# Molecular recognition of a response regulator domain by a helical minibinder

The target is a response regulatory domain-containing protein from Nitrospirota, and the sequence used may be just one domain of it. Its site spans helices, strands and loops, mixing hydrophobic side chains with charged ones.

Target sequence: MERYNILMVDDEPNVISSLKRIFMDEPYDIYEANSASEGLEMFKNHPIHVVISDERMPEVSGSEFLAMVRDKYPRTIRILLTGYASIEAAMKAINKGEIFRFFTKPWDETEIREAVRAAIVRYNIDSN

Starting binder, 75 residues: MTEEQKEIVLKAAKSDIRQMLSQVKKEYGIKYDGSSEEVIDYVLENMEGPLEYALSDSVKYLKRLLELVIEFLSR

Folding the sequences together gives this model.
């Protein structure tokens, strides 16, 4: 069975715990980081297929972090979790990082599960 | 795409439409108490190549989703 490496970046442990539960039965190896700098270190040590980042983080925002990932690791599929209240603000952040999908908090567990499955399809198609 | 991959992407596209509908209703204060399935059917019928869109760069895709959801709600 082929397994995929998912990186979750969020400074709130409850959010990471909730996300890990969503993927419990998926063929994924889950990596965690609590900041953008820690997240970038994870890329050095692991071939990350999909990264999920929270937008609000100290010092470096999720959208800024995902733009760095785009520049250095363009094959990785990028997903943003955001508290944005407006569609326009969310689309601006997506455009900045060329982000595959965003989700507003609170998210629907099924929607995130389906989006990560689609992200893996995108990753596999780009690789072939 | 394989048929399995198409099914995965279609499920994700339906979820994207539900999320967009929820956001449009909230942001614009629109009352819509019909089914989300009607909106999904409308969007998928009126988007050219919806599976390819759902896998493309998200700005073009999400702008098109927004346009179609608003179009449905305006008719």
């Amino acid at each position: 069975m082929e397994r995929y490496n998912i990186l979750m970046v969020d400074d709130e442990p409850n959010v990471i715990s909730s996300l890990k539960r969503i993927f419990m039965d998926e063929p994924y190896d889950i990596y965690e980081a609590n900041s953008a700098s820690e997240g970038l270190e994870m890329f050095k040590n692991h071939p990350i297929h999909v990264v999920i980042s929270d937008e609000r983080m100290p010092e470096v925002s999720g959208s800024e972090f995902l733009a760095m990932v785009r520049d250095k690791y363009p094959r990785t599929i990028r997903i943003l979790l955001t508290g944005y209240a407006s569609i326009e603000a969310a689309m601006k952040a997506i455009n900045k990082g060329e982000i595959f999908r965003f989700f507003t908090k609170p998210w629907d567990e099924t929607e995130i599960r389906e989006a990560v499955r689609a992200a893996i399809v995108r990753y596999n198609i780009d690789s072939n | 795409m394989t048929e399995e991959q198409k099914e995965i992407v279609l499920k994700a596209a339906k979820s994207d439409i539900r999320q967009m509908l929820s956001q449009v209703k909230k942001e614009y204060g629109i009352k819509y108490d019909g089914s989300s399935e009607e909106v999904i059917d409308y969007v998928l019928e009126n988007m050219e190549g919806p599976l390819e869109y759902a896998l493309s760069d998200s700005v073009k895709y999400l702008k098109r989703l927004l346009e179609l959801v608003i179009e449905f709600l305006s008719r």

All structures here are computed, and the outcomes are predictions drawn from them, not measurements. Each step applies substitutions to the template, the best binder so far.

## Step 1. S56M

Binder S56, in helix 3, hydrogen-bonds through its backbone to target R122. With S56M, the binder is predicted to bind more strongly. Methionine rests against R122 in place of that bond, and its flexible, nonpolar side chain probably suits the arginine's hydrocarbon stem. This variant becomes the template.

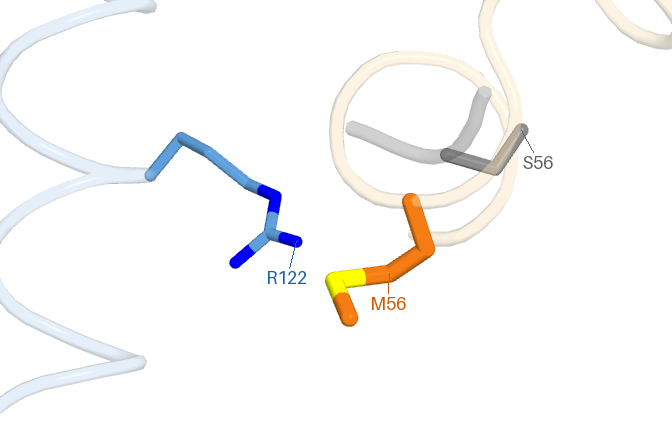
S56M beside target R122, with the old side chain in gray, the new one in orange and target residues in blue. Dashes in these pictures mark polar contacts in a single prediction; some don't hold up in repeat predictions, and the text doesn't count them.

## Step 2. Q23L/S36A

In helix 1, Q23 touches target I87 and hydrogen-bonds to T104, while S36 in helix 2 has no lasting target contact. Predicted binding moves upward. Leucine gives up the hydrogen bond but nestles against I87, F102 and T104, and A36 stays off the interface. A better hydrophobic fit at 23 is the likely cause, though neither substitution is tested alone. Both enter the template.

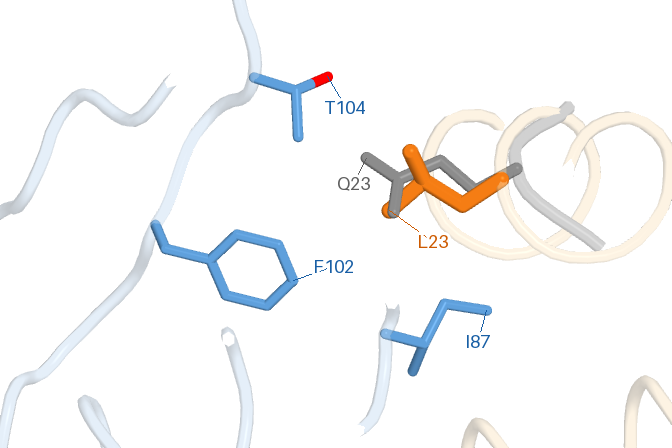
Q23L with target I87, F102 and T104.

## Step 3. S58P/L66H

In helix 4, S58 lies against target F100 and hydrogen-bonds to its backbone and to R101; L66 touches I87. The variant is expected to bind about equally well. Proline keeps the F100 contact and histidine still meets I87, so the serine's hydrogen bonds appear dispensable or compensated. The template stands.

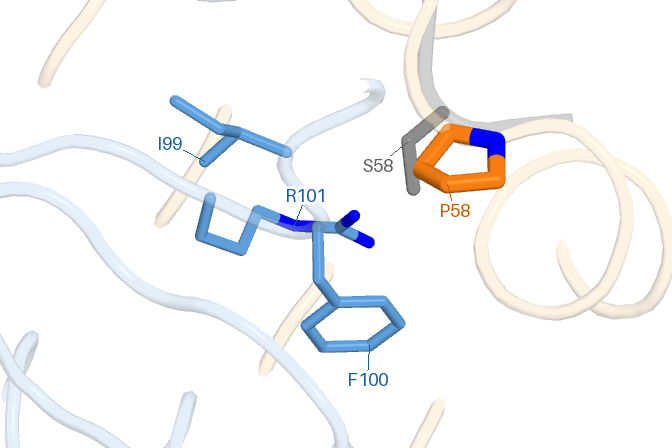
S58P with target I99, F100 and R101.

## Step 4. I8A

Binder I8 sits against R117 and V121 on a target helix. Grafting I8A onto the template loosens its modeled grip. Alanine only grazes E114 and V121, and is probably too small to cover this patch. I8 stays.

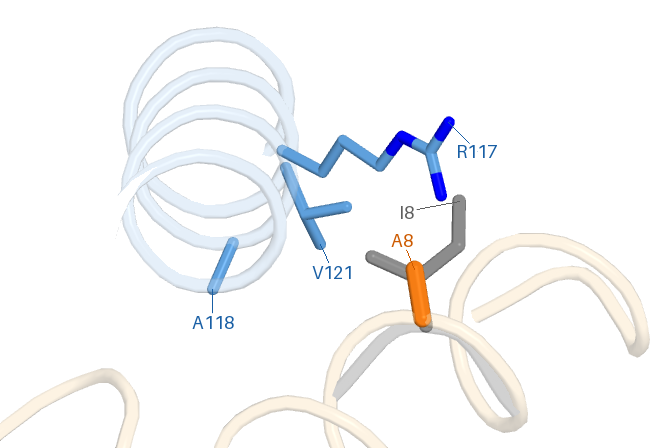
I8A with target R117, A118 and V121.

## Step 5. Y61D/L62M

Binder Y61 leans on target R101, and L62 on M91 and F102. With both replaced, the binder is predicted to bind far less strongly. Methionine retains the leucine's partners, whereas aspartate makes no stable contact. Losing the aromatic ring beside R101 is a plausible cause, although the pair cannot be separated. Neither is kept.

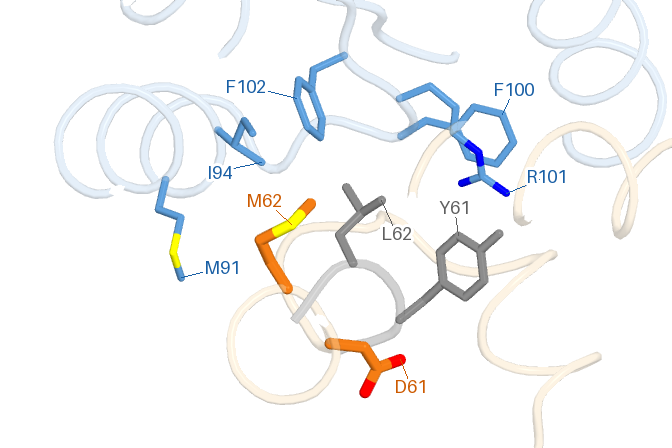
Y61D/L62M with target M91, I94, F100, R101 and F102.

## Step 6. S15K/L55I

Binder S15 touches target E111, while L55 contacts V121 and R122 and hydrogen-bonds to the latter through its backbone. The predicted direction of binding is downward. Lysine reaches T110, E111 and E114 without forming a salt bridge; isoleucine holds R122 but trades V121 for F100 and A118. These contacts do not clearly explain the decline, and the pair is dropped.

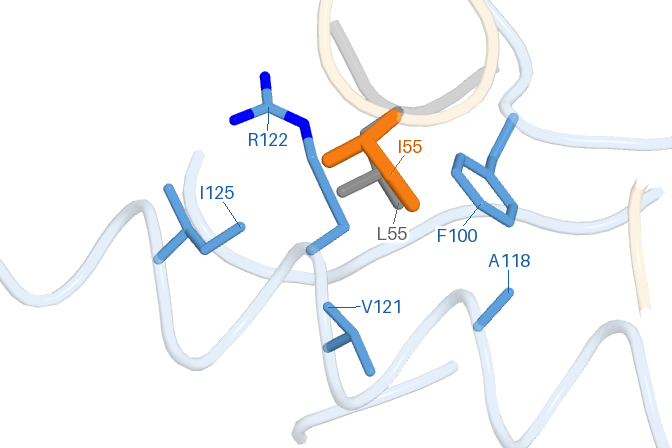
L55I with target F100, A118, V121, R122 and I125.

## Step 7. A12S

Binder A12 abuts target E114. The serine variant is predicted to bind about as well as the template. It keeps that contact and adds no hydrogen bond, suggesting that either small side chain fits. The template retains alanine.

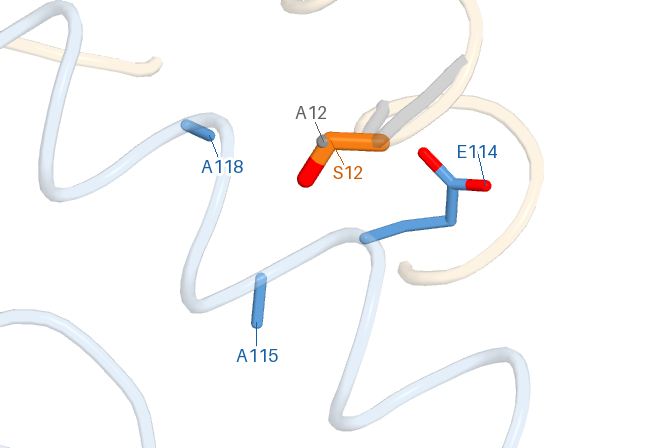
A12S with target E114, A115 and A118.

## Step 8. K11D/R18W/L23F/V24P

Binder K11 contacts target E114, and L23 meets I87, F102 and T104; R18 and V24 merely brush E111 and I87, respectively. Grafting on this set greatly loosens the predicted grip. D11 brings negative charge close to E114, W18 remains peripheral, F23 exchanges T104 for A90, and P24 loses touch with the target. Charge repulsion and a proline within helix 1 are both plausible liabilities. The set is discarded.

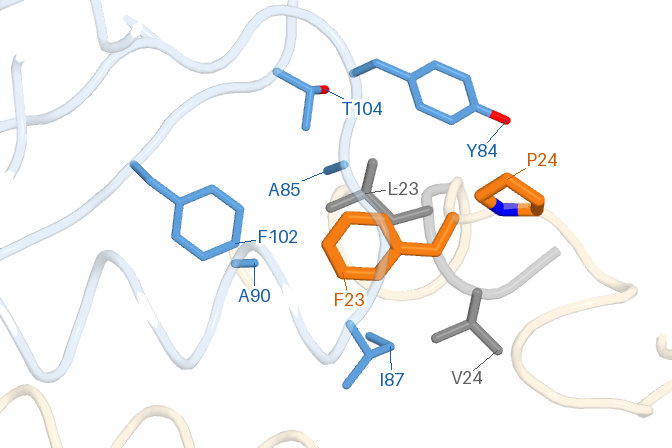
L23F/V24P with target Y84, A85, I87, A90, F102 and T104.

## Step 9. I8V/D16Q/A54I/L55Q

Binder I8 covers target R117 and V121, and D16 forms a salt bridge with R101. The backbone of A54 bonds to R101, and L55 engages V121 and R122. So edited, the binder is expected to bind much less strongly.

Valine keeps its partners and adds A118, but Q16 replaces the salt bridge with a bond to the F102 backbone. I54 takes over the bond to R122, and Q55 shifts to I125. The lost charge pairing and rearranged helix 3 may both contribute. The template is unchanged.

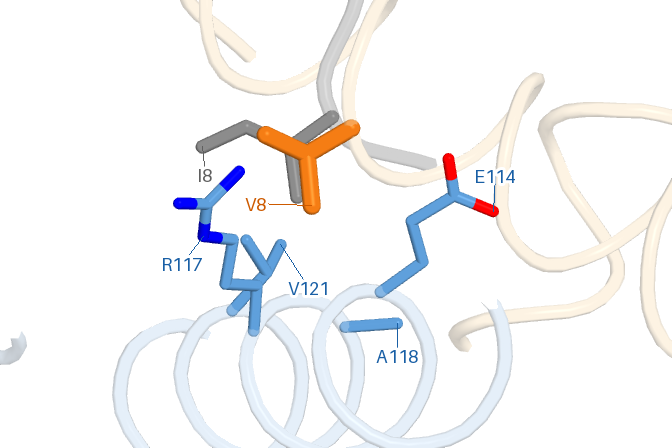
I8V with target E114, R117, A118 and V121.

## Step 10. L23M/V24L/Y61I/L66Y

Binder L23, L66 and, marginally, V24 meet target I87; L23 also reaches F102 and T104, and Y61 lies along R101. Predicted binding falls steeply. M23 retains only I87, I61 scarcely reaches R101, and L24 and Y66 have no persistent contact. Hydrophobic character seems insufficient without the matching shape. None is carried forward.

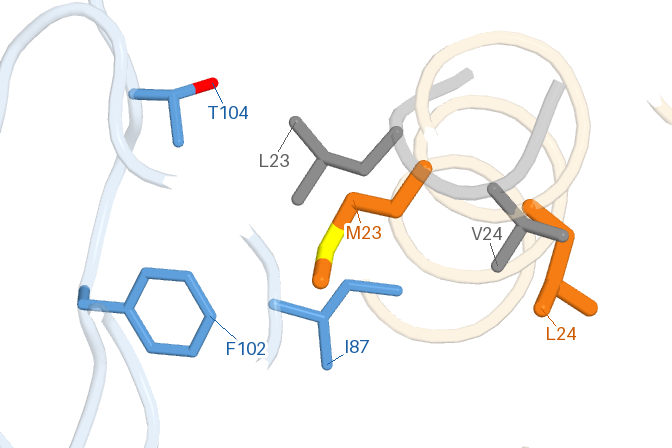
L23M/V24L with target I87, F102 and T104.

## Step 11. V9L

Binder V9 touches target V121. The V9L variant is predicted to bind worse. Leucine adds A118, but binder M56 loses its contact with R122, so the extra bulk may disturb how the neighboring helix sits. Valine remains.

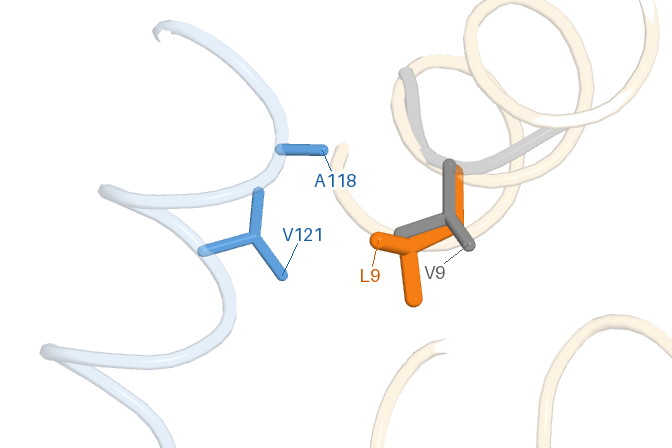
V9L with target A118 and V121.

## Step 12. Q5E/R18K/Q19T/E27N

Binder Q5 touches target V121, and R18 skims E111. Q19 hydrogen-bonds to the F102 backbone and contacts F103; E27 meets S86 and I87, bonding to the I87 backbone. Grafting on these substitutions sharply weakens the modeled grip.

E5 keeps V121, K18 loses contact, and N27 adds a bond to the A85 backbone. The short T19 bonds to E111 but leaves the target strand, perhaps the costliest change. The template stands.

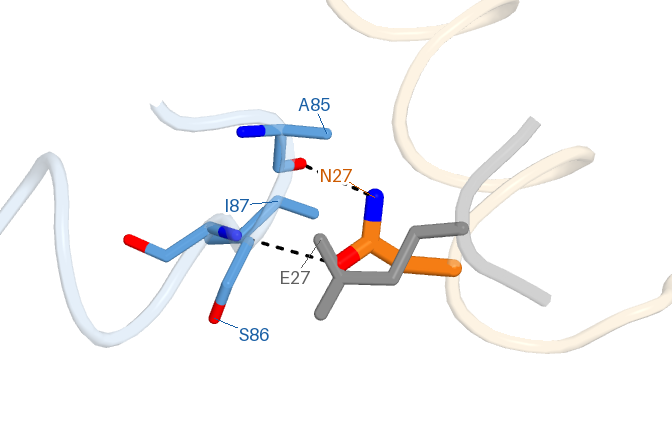
E27N with target A85, S86 and I87.

## Step 13. D16N

Binder D16 pairs its charge with target R101. With asparagine there, the binder is predicted to bind far less strongly. N16 still touches and hydrogen-bonds to R101, but the salt bridge is gone, as is the bond from binder A54 to R101. Because the two side chains are nearly the same size, charge is the likely difference. D16 stays.

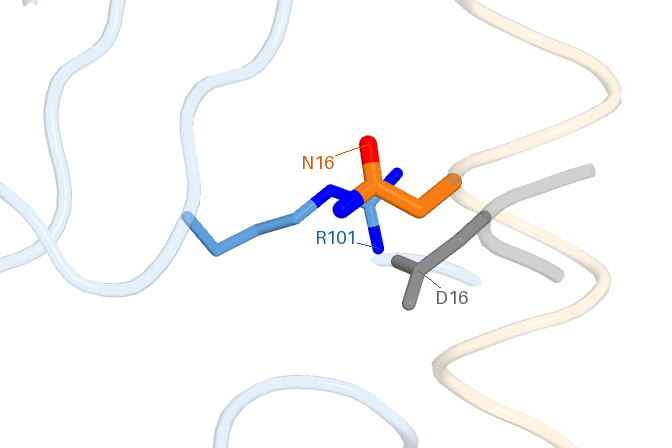
D16N beside target R101.

## Step 14. I8M/D16E

The template's I8 meets target R117 and V121, and its D16 bridges to R101. The predicted trend is strongly downward. Methionine keeps only V121. Glutamate preserves the salt bridge, yet binder V59 parts from I94 and N95. The longer acid may displace the binder, though I8M could also be responsible. Both are set aside.

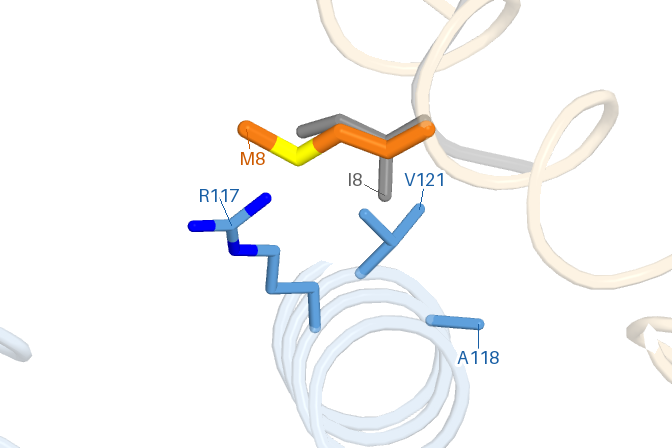
I8M with target R117, A118 and V121.

## Step 15. K11I/Q19V

Binder K11 lies against target E114, while Q19 touches F103 and bonds to the F102 backbone. This variant is expected to bind worse. I11 still meets E114, without a complementary charge, and V19 contacts F103 and E111 but has no side-chain donor for the strand. Either loss could matter, and neither substitution is retained.

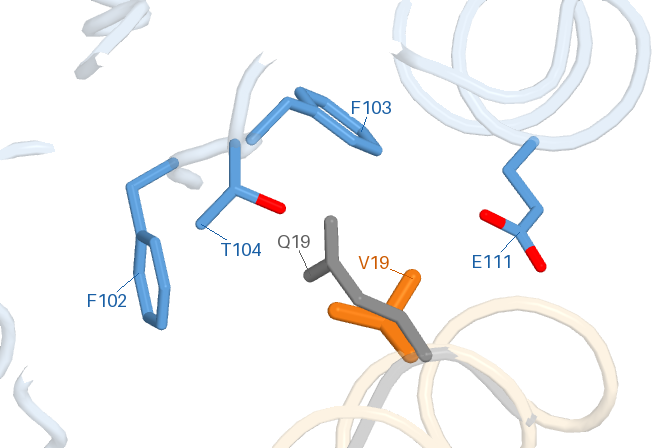
Q19V with target F102, F103, T104 and E111.

## Step 16. Q5Y/E27Q

Binder Q5 contacts target V121, and E27 sits at S86 and I87. Grafting on the pair leaves the predicted grip essentially unchanged. Tyrosine adds I125 and a hydrogen bond to N124, while binder M1 loses I125. Glutamine reproduces the glutamate's contacts, suggesting that charge at 27 is inessential. The template is kept.

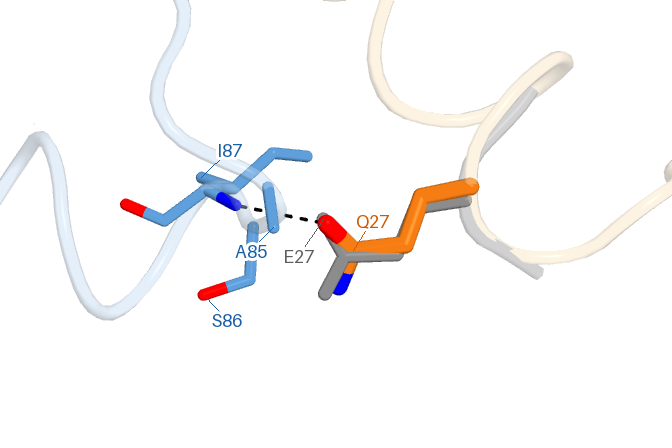
E27Q with target A85, S86 and I87.

## Step 17. Q19R/S58P/L62Q/L65V

Binder Q19 engages target F102 and F103, S58 bonds to F100 and R101, L62 contacts M91 and F102, and L65 has no sustained target contact. With these substitutions, the binder is predicted to bind more strongly.

R19 keeps the strand contacts and adds a salt bridge to E111, despite lying near the like-charged R101. Q62 touches I94 and R101 and hydrogen-bonds to the backbone of I99, F100 and F102, while binder M20 now covers M91 and F102. P58 rests on F100, and V65 stays off the interface. The new polar pairings probably help, but none is isolated. This variant becomes the template.

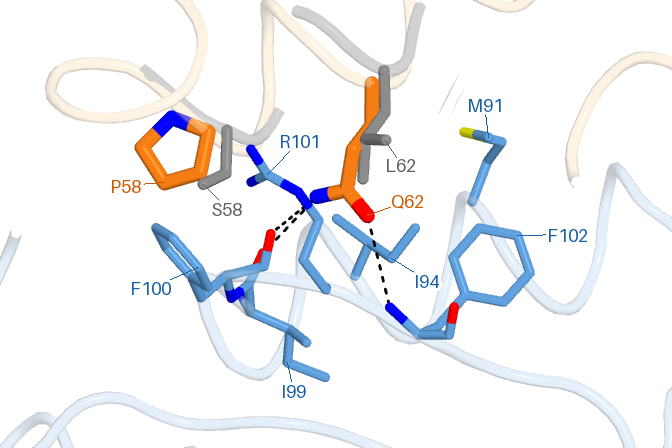
S58P/L62Q with target M91, I94, I99, F100, R101 and F102.

## Step 18. L23Y/A54F/P58M/Q62L

Binder L23 now meets target Y84, I87, F102 and T104. A54 bonds to R101, P58 touches F100, and Q62 bonds to the target backbone. Predicted binding drops sharply.

Y23 hydrogen-bonds to T104 but loses Y84, and F54 and M58 spread over F100 and R101. L62 returns to M91 and F102, and the backbone bonds at 54 and 62 disappear. Added bulk apparently fails to compensate, and the set is rejected.

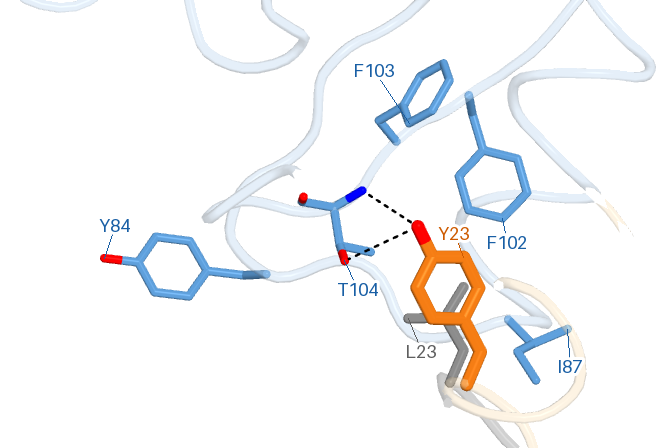
L23Y with target Y84, I87, F102, F103 and T104.

## The resulting design

The best design comes from step 17. It carries Q19R/Q23L/S36A/S56M/S58P/L62Q/L65V and is predicted to bind far better than the starting binder, with a confidently modeled interface.

Final binder: MTEEQKEIVLKAAKSDIRRMLSLVKKEYGIKYDGSAEEVIDYVLENMEGPLEYALMDPVKYQKRVLELVIEFLSR

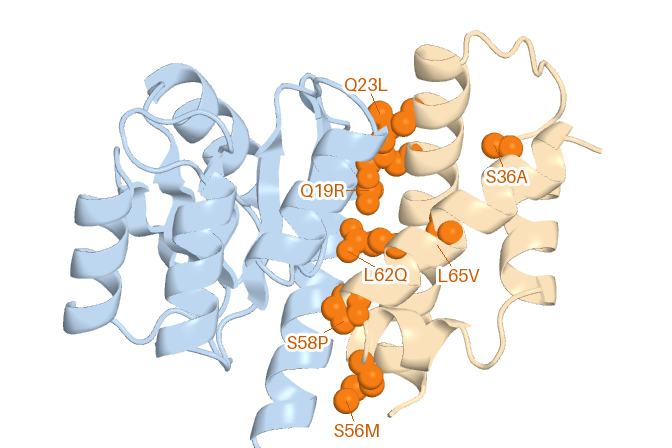
The whole final complex, with the target in pale blue, the binder in pale orange and side chains that differ from the start as orange spheres.

## What the target wants

The predictions favor a binder that surrounds target R101 and its strand. Aspartate at binder position 16 has the clearest support, and Y61 and the A54 backbone flank the same arginine. Long hydrogen-bond donors, R19 and Q62, appear well suited to the target's exposed backbone, with R19 also pairing with E111, although their evidence comes from combined substitutions.

Around this polar center, the models favor fitted hydrophobic side chains: I8 and V9 at target V121, L23 at I87 and F102, and M56 along R122. Positions 5, 12, 27 and 58 appear more tolerant.

They disfavor neutralizing D16, shrinking I8 to alanine and enlarging V9 to leucine. Less directly, they argue against short side chains at 19, loss of the ring at 61, an acid at 11 beside target E114, and proline within helix 1.